The target was the heavy-metal-associated (HMA) domain of a Clostridium protein. Its site combined an acidic helical stretch, the loop that follows it, and neighboring residues from near the start of the chain.

Target sequence: MKSIIKICNMESHRDSNLIQETVANNSGVIASEISLEKKEVVIIYNEAFLNIQEIIDSIEDLGYVVIESKL

The starting binder was an antibody Fv: VH: EVQLVQSGAEVKKPGSSVKVSCKASGGSSSGGIISWVRQAPGQGLEWMGGIGPIIGRANYAQKFQGRVTITADESTSTAYMELSSLRSEDTAVYYCARQVRISKGFDSWGQGTLVTVSS VL: NFMLTQPHSVSESPGKTVTISCTRSSGRFTSLYLYWYQQRPGSAPTTVIYRANKRPSGVPDRFSGSIDSSSNSASLTISGLKTEDEADYYCQSFGDDSPDAVFGGGTKLTVL

Folding the sequences together gives this model.
């Protein structure tokens, strides 16, 4: 499963590192890639163990605002 | 559930500053965003600014830019709002409010802090 | 930047239905970031609707919300009105691509 998340207040390398670490801590994440320029996170995950909302919840718990997710 | 407890009421003179505290306890007390919202007597809710305590970065409504400072001390689970150069129109109840899940809105509100600015 | 415009007051009889509007001056509503709050006199606000049409636990199902994208407006609908519903109601959204909250001006609901 591939999802693209846009995060409006992801502005710095510290933000991208924190988000990437948090995404990777969700069991079922296979790979992720961050574009700070696009403010996007691309996530490859196993939907049998994890849904995208759990990943979004973990990002929002940090204080980041998710604008849009694409399935 | 998160409970937000604010510092007590204050009476201030014009030109001074006020600093209101908001301590979070219970539940997950450190995530999301803490915002400050004020309400003048008989008026509506007015967002002043907010901070993500983990991110450590504040943002402010344009109206208050330059007069308000919002900070957070994650070690004590406490946020602060300081408003400077007080005027009589700053008389209001000041609320802190928290979003643990941003898509669910402000799910916890402090009890409010009355700040009275009188000459 | 945009404004959220609400009627200043609405009134209706117990048992009837009322609708409170929230109109956005520019840009589109997103259902993810549209909220309604109830504030009773002397109390902090409480959430009655989030994500345009979802109710938090403990909010009666007579509270409902909707978006009309053709008019770029949101609505809070309260059916089976009770005297306890008499309160101020605020819509809220976020700024465009920002974590900045924007509140409507508020609507006083009177139950006569």
């Amino acid at each position: 499963m591939k999802s693209i998340i846009k995060i409006c207040n992801m502005e710095s390398h510290r933000d991208s590192n924190l988000i990437q670490e948090t995404v990777a801590n969700n069991s079922g994440v296979i790979a992720s890639e961050i574009s700070l320029e696009k403010k996007e996170v691309v996530i490859i995950y196993n939907e049998a163990f994890l849904n995208i909302q759990e990943i979004i919840d973990s990002i929002e718990d940090l204080g980041y605002v998710v604008i849009e997710s694409k399935l | 559930e998160v409970q937000l407890v604010q510092s007590g009421a204050e009476v201030k003179k014009p030109g001074s500053s006020v600093k209101v505290s908001c301590k979070a306890s219970g539940g997950s007390s450190s995530g999301g965003i803490i915002s400050w919202v004020r309400q003048a007597p008989g008026q509506g809710l007015e967002w002043m600014g907010g901070i993500g305590p983990i991110i450590g970065r504040a943002n402010y409504a344009q109206k208050f830019q330059g007069r308000v400072t919002i900070t957070a001390d994650e070690s004590t689970s406490t946020a602060y709002m300081e408003l400077s150069s007080l005027r009589s129109e700053d008389t209001a109840v000041y609320y802190c409010a928290r979003q643990v899940r941003i898509s669910k809105g402000f799910d916890s509100w402090g009890q409010g802090t009355l700040v009275t600015v009188s000459s | 930047n945009f404004m959220l415009t609400q009627p200043h007051s609405v009134s209706e009889s117990p048992g009837k239905t009322v609708t409170i509007s929230c109109t956005r001056s520019s840009g589109r509503f997103t259902s993810l970031y549209l909220y309604w709050y109830q504030q009773r006199p002397g109390s902090a606000p409480t959430t009655v609707i989030y994500r345009a049409n979802k109710r938090p636990s403990g909010v009666p199902d007579r509270f409902s919300g909707s978006i009309d994208s053709s008019s770029n407006s949101a609505s809070l609908t309260i059916s089976g009105l009770k005297t306890e519903d008499e309160a101020d109601y605020y819509c809220q959204s976020f700024g465009d691509d920002s974590p900045d909250a924007v509140f409507g001006g508020g609507t006083k609901l009177t139950v006569l």

Residues are numbered sequentially along each chain, not by an antibody scheme. All structures and binding effects described here were computed, not measured in a laboratory.

In the starting model, the heavy chain supplied most of the interface. Heavy R101 paired with target D57 and D61 on the helix, and heavy R57 paired with target E11 and D15. Heavy I33, I54, I55 and I102 covered the target stretch from L62 to V65, while the light chain reached target C8, V66 and I67. Each candidate was built from, and compared with, the best design so far, called the reference.

The first candidate carried heavy G32D/I54D. Heavy G32, in CDR-H1, had formed a backbone-to-backbone hydrogen bond with target D61, and heavy I54, in CDR-H2, had rested against target L62 while its backbone bonded to target R14. The pair was strongly disfavored by the calculation, and no reliable bound arrangement emerged. Two new carboxylates beside an acidic helix may have been repelled, though neither change could be blamed individually.

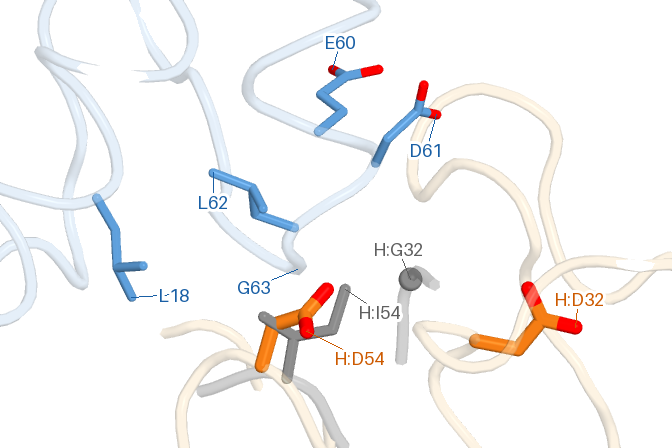
Heavy G32D/I54D is shown with old side chains in gray, new ones in orange, and target L18, E60, D61, L62 and G63 in blue. Here and below, any dashes link polar atoms that lie close in one sampled model; some don't hold up in repeat predictions, and the text doesn't count them.

Light T30N altered a CDR-L1 threonine that had no consistent contact with the target. The candidate ranked about level with the reference and was not kept. The asparagine formed a hydrogen bond to the backbone of target I67. An exposed bond of this kind often just replaces one to water, which may explain the lack of gain.

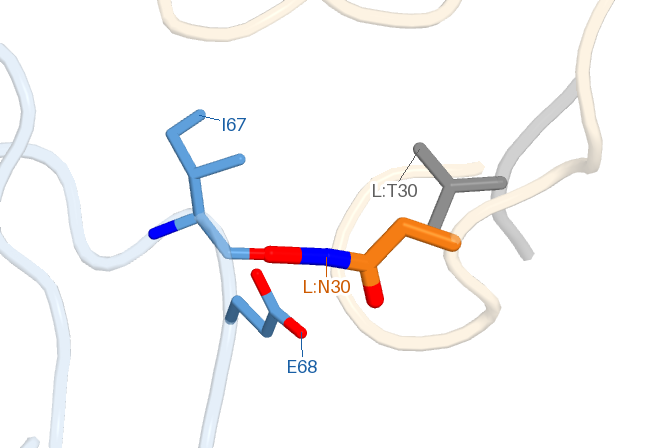
Light T30N is shown with target I67 and E68.

Heavy G31Y/V100K changed two residues at the fringe of the interface: G31 in CDR-H1 had grazed target D61, and V100 in CDR-H3 had grazed target E60 and D61. This candidate ranked far lower. The tyrosine found no lasting partner, the lysine remained only marginally in touch with the two acids, and heavy I102 lost its packing against target G63 and Y64. One or both larger side chains may have displaced CDR-H3.

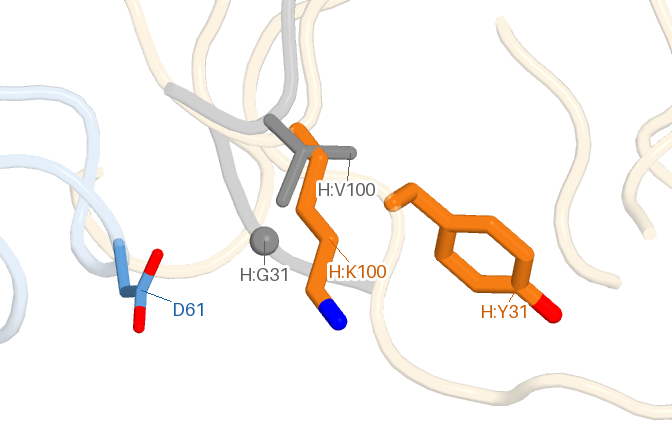
Heavy G31Y/V100K is shown with target D61.

Heavy R101D reversed the charge of the CDR-H3 arginine that had lain against target D57 and D61 and formed salt bridges with both. The change was predicted to weaken binding severely. The model could not place the antibody with confidence, plausibly because an attraction to the acidic helix had become a repulsion.

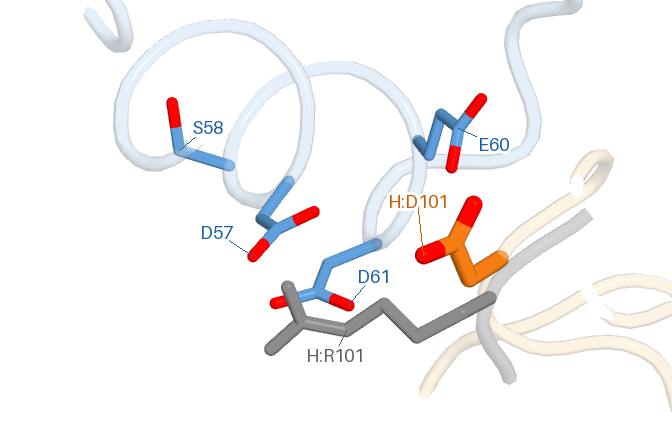
Heavy R101D is laid onto the earlier design's pose, with target D57, S58, E60 and D61.

Heavy I54W put a large aromatic ring in place of the isoleucine that had packed against target L62 and bonded through its backbone to target R14. The calculation strongly disfavored it, and gave no dependable pose. Since both residues are hydrophobic, the likelier problem was size or shape: the space beside target L62 may not have accommodated an indole.

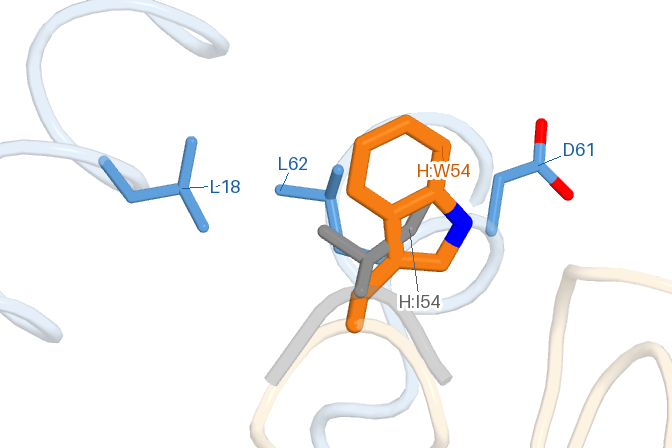
Heavy I54W is shown with target L18, D61 and L62.

The next candidate combined heavy R101M with light S98G. The arginine had bridged target D57 and D61, whereas the CDR-L3 serine had only brushed target C8. The combination ranked lower. Methionine still lay against target D57 but could form no salt bridge, and the glycine stayed marginal. Heavy I55 gained contact with target L62, while heavy I102 lost target Y64 and light D97 lost target I67. The missing charge was a likely cause, although the light change was not tested separately.

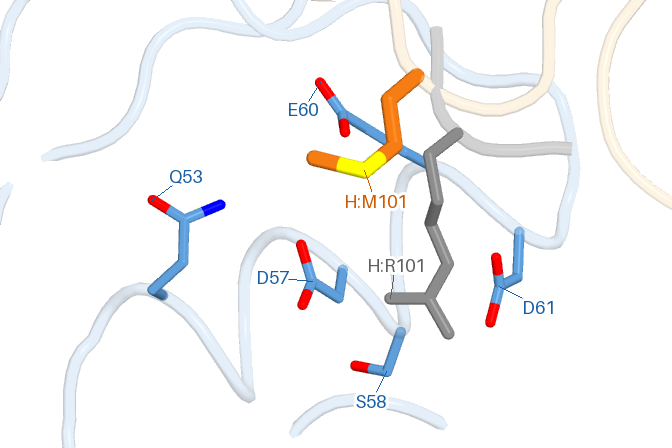
Heavy R101M is shown with target Q53, D57, S58, E60 and D61.

Heavy I102H/D107E made two changes in CDR-H3. Heavy I102 had packed against target E60, G63, Y64 and V65, and heavy D107 had made no regular contact. The pair was predicted to strengthen binding and became the reference. Histidine kept the contact with target V65 and made a backbone hydrogen bond to target E60, while the glutamate found no steady partner. Light L32 now packed against target E68, and light Y33 left target V66 to bond with the backbone of target E68. The benefit may have come from this resettling of both chains, but it could not be assigned to either change alone.

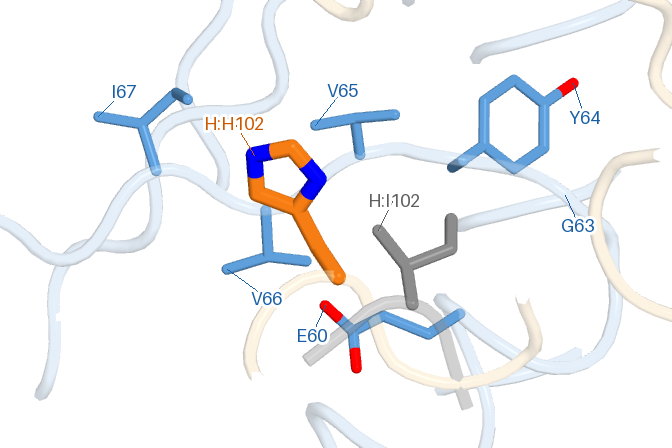
Heavy I102H is shown with target E60, G63, Y64, V65, V66 and I67.

Heavy R101N shortened and neutralized the arginine, which in the new reference still formed salt bridges with target D57 and D61. The candidate ranked far lower. Asparagine offered only a hydrogen bond to target D57, and light Y33 lost its bond to the backbone of target E68. A short polar group was apparently a poor substitute for a charge spanning neighboring acids.

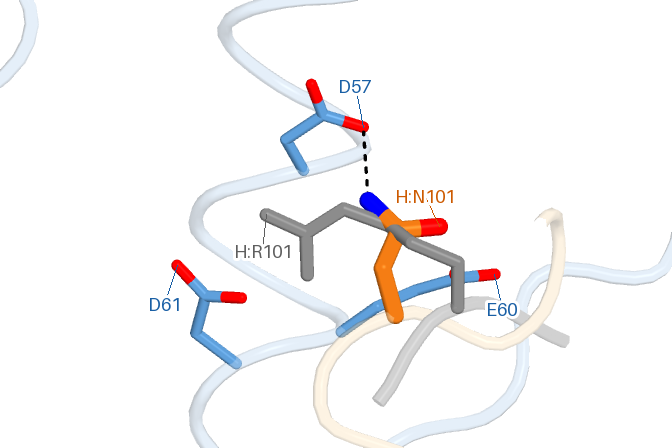
Heavy R101N is shown with target D57, E60 and D61.

Heavy S103E placed an acid at a CDR-H3 position where serine had no persistent target contact. The calculation favored it, and it was carried into the reference. The glutamate made no persistent contact either, so its contacts did not explain the gain. An indirect effect on the loop's conformation was one possibility.

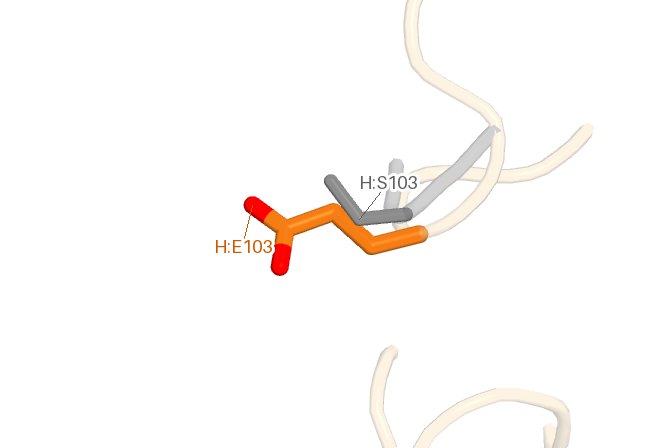
Heavy S103E is shown with no target residue close enough to be drawn.

Heavy R101K exchanged one positive side chain for another. By now the arginine lay against target D57 and formed salt bridges with target D57, E60 and D61. The change was predicted to diminish binding. Lysine retained only the bridge to target D57, suggesting that charge alone was insufficient. Arginine's broad, flat guanidinium can engage several carboxylates at once more readily than lysine's compact amino group.

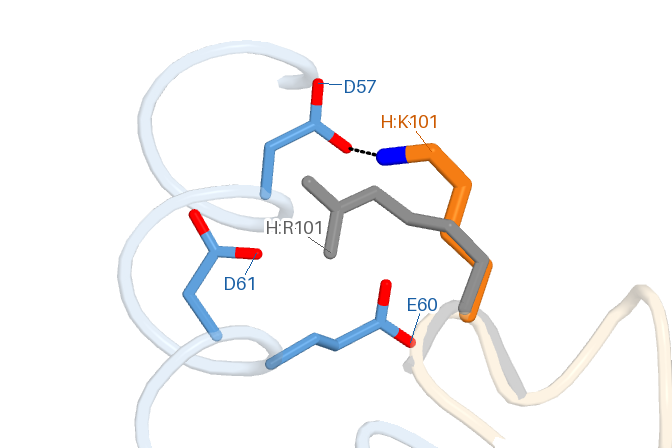
Heavy R101K is shown with target D57, E60 and D61.

Heavy R101Y presented an aromatic side chain to the same three target acids that the arginine had bridged. It ranked lower than the reference. Tyrosine packed against target D57 and D61 and hydrogen bonded to the latter, and the backbone of heavy I54 regained a bond to target R14. These neutral contacts seemed not to repay the loss of the salt bridges.

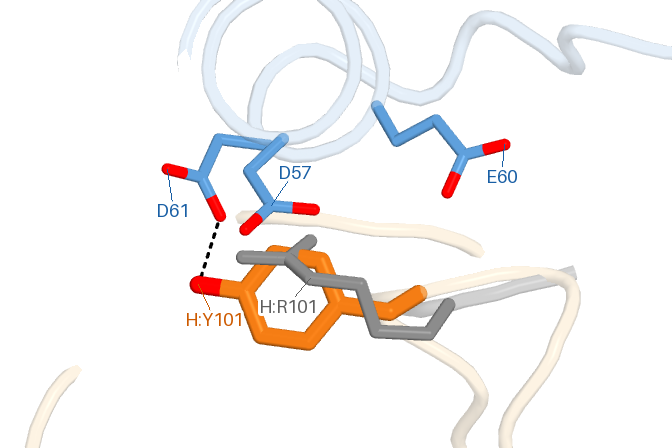
Heavy R101Y is shown with target D57, E60 and D61.

Heavy R101Y was then paired with light D97S. The arginine had held the acidic helix, while the CDR-L3 aspartate had made only glancing contact with target K6, C8 and I67. This candidate was strongly disfavored. The tyrosine now merely skimmed target E60, and the serine stayed loosely near target C8 and I67 but no longer reached target K6. Because the tyrosine alone had cost less, light D97S appeared harmful in this setting, perhaps by removing a weak attraction to that target lysine.

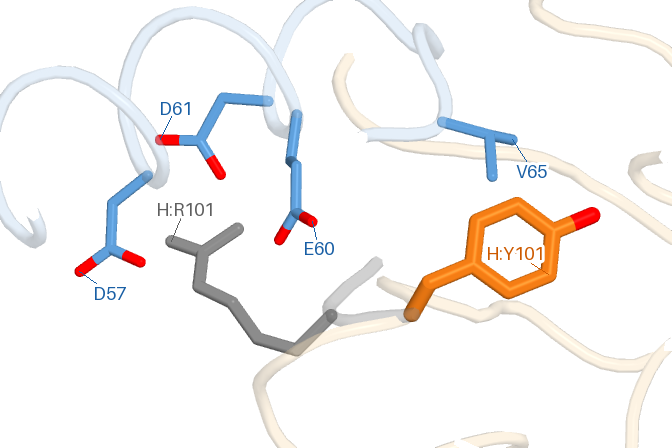
Heavy R101Y is shown with target D57, E60, D61 and V65.

Heavy G31K added a long, positive side chain where the CDR-H1 glycine had scarcely reached target D61. It was predicted to boost binding and joined the reference. The lysine packed against target D61 and formed a salt bridge with it. Its charge and flexible reach probably suited this edge of the acidic helix, where tyrosine in an earlier paired change had found no stable contact.

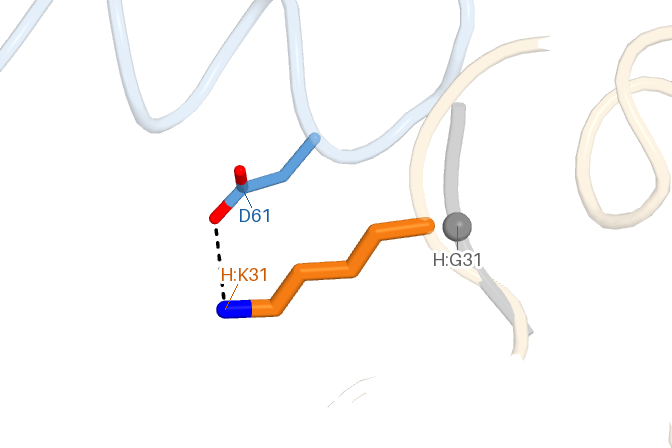
Heavy G31K is shown with target D61.

Light Y33R replaced the CDR-L1 tyrosine that had rested on target I67 and bonded to the backbone of target E68. Predicted binding was essentially unchanged, and the reference kept its tyrosine. Arginine made only a faint contact with target I67. That the earlier contacts could go at so little cost suggested that this edge of the interface contributed modestly.

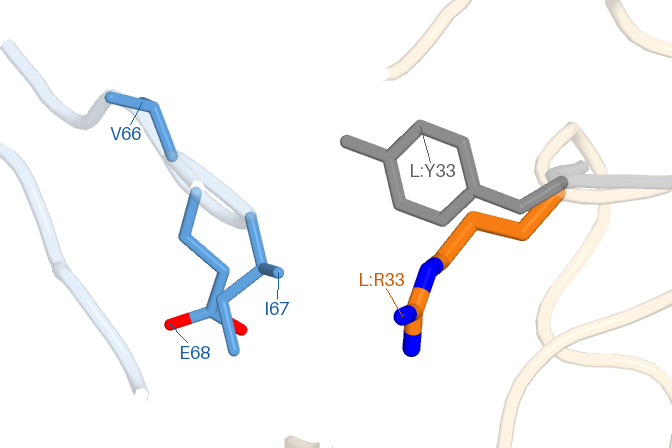
Light Y33R is shown with target V66, I67 and E68.

Another candidate joined heavy G32R to light S31L. The glycine had shared a backbone hydrogen bond with target D61, and the CDR-L1 serine had no settled contact. The candidate ranked far lower, with no trustworthy pose to inspect. Both candidates that replaced heavy G32 had fared badly despite their opposite charges, which hinted that the close backbone approach left little room for a side chain. Each carried a second change, however, so this remained an inference.

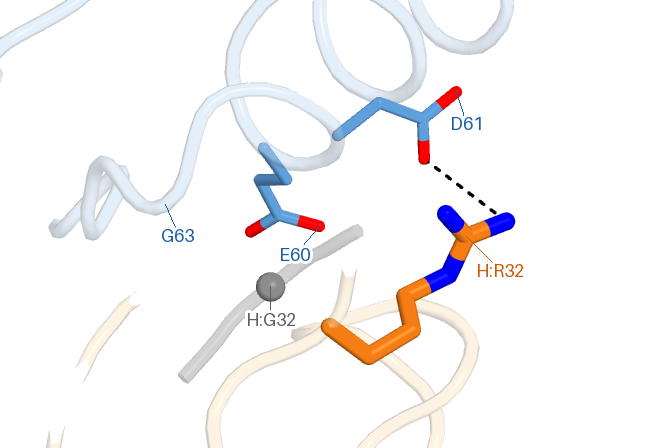
Heavy G32R is shown with target E60, D61 and G63.

Heavy R101K was next combined with light L32H. The arginine had bridged target D57, E60 and D61 and also bonded to the backbone of target D57, while the CDR-L1 leucine had lightly touched target E68. The pair was predicted to weaken binding. Lysine packed and paired with target D57 alone, and histidine had no steady contact. The result resembled that of lysine by itself, consistent with the narrower hold on the helix being the main cost.

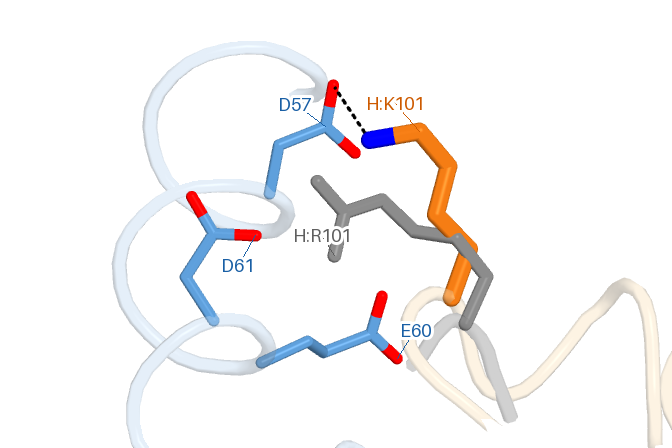
Heavy R101K is shown with target D57, E60 and D61.

Heavy K31Y/I55W introduced two aromatic residues. The lysine had paired with target D61, and the CDR-H2 isoleucine had packed against target L62, G63 and Y64, with its backbone bonded to target R14. The calculation strongly disfavored the candidate and produced no confident arrangement of the complex. Loss of the salt bridge and crowding by tryptophan were both plausible causes, but could not be separated.

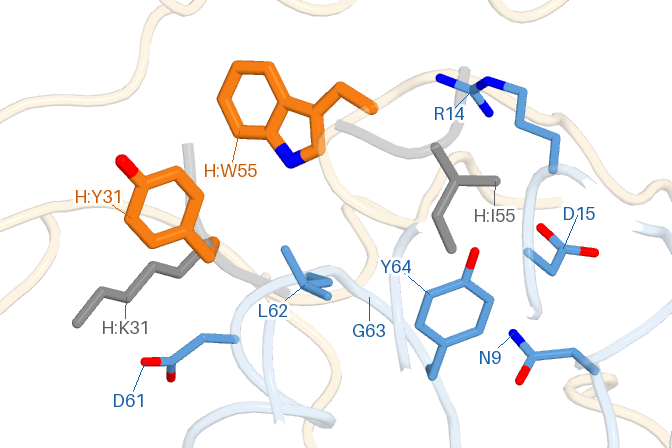
Heavy K31Y/I55W is laid onto the earlier design's pose, with target N9, R14, D15, D61, L62, G63 and Y64.

The best design overall carried heavy G31K/I102H/S103E/D107E and an unchanged light chain. It ranked far higher than the starting antibody, and its interface was predicted with confidence.

Final sequence: VH: EVQLVQSGAEVKKPGSSVKVSCKASGGSSSKGIISWVRQAPGQGLEWMGGIGPIIGRANYAQKFQGRVTITADESTSTAYMELSSLRSEDTAVYYCARQVRHEKGFESWGQGTLVTVSS VL: NFMLTQPHSVSESPGKTVTISCTRSSGRFTSLYLYWYQQRPGSAPTTVIYRANKRPSGVPDRFSGSIDSSSNSASLTISGLKTEDEADYYCQSFGDDSPDAVFGGGTKLTVL

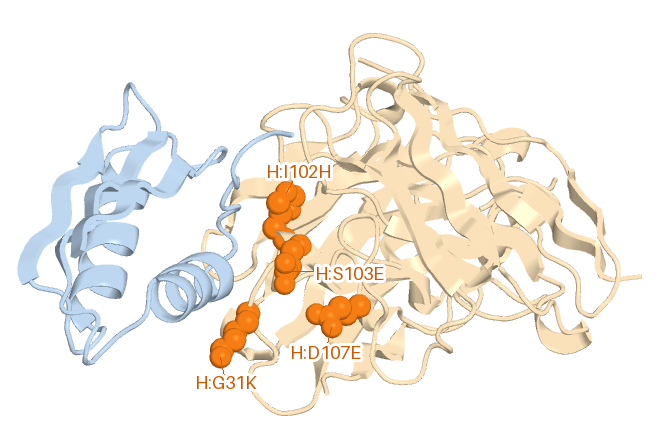
The whole final complex is shown with the target in pale blue, the binder in pale orange, and side chains that differ from the start as orange spheres.

Taken together, the predictions favored well-placed positive charge against the target's acids. Arginine at heavy 101, spanning target D57, E60 and D61, outranked every replacement tried, including lysine. Lysine at heavy 31 added a salt bridge to target D61, and heavy R57, never varied, held target E11 and D15. Placement seemed to matter more than net charge, since glutamate at heavy 103, out of steady contact, was also favored.

Over target L62 to Y64, the preferred design kept medium-sized hydrophobic side chains, the isoleucines at heavy 33, 54 and 55, with glycine at heavy 32 making the backbone bond to target D61. Histidine at heavy 102 was favored in company with glutamate at heavy 107, while light 30 and 33 tolerated the changes tried without gain. The predictions argued against replacing heavy R101 or putting tryptophan at heavy 54. Less certainly, because the evidence came from paired changes, they also argued against a side chain at heavy 32, bulky aromatics at heavy 31 or 55, aspartate at heavy 54, lysine at heavy 100, and removing the acid at light 97.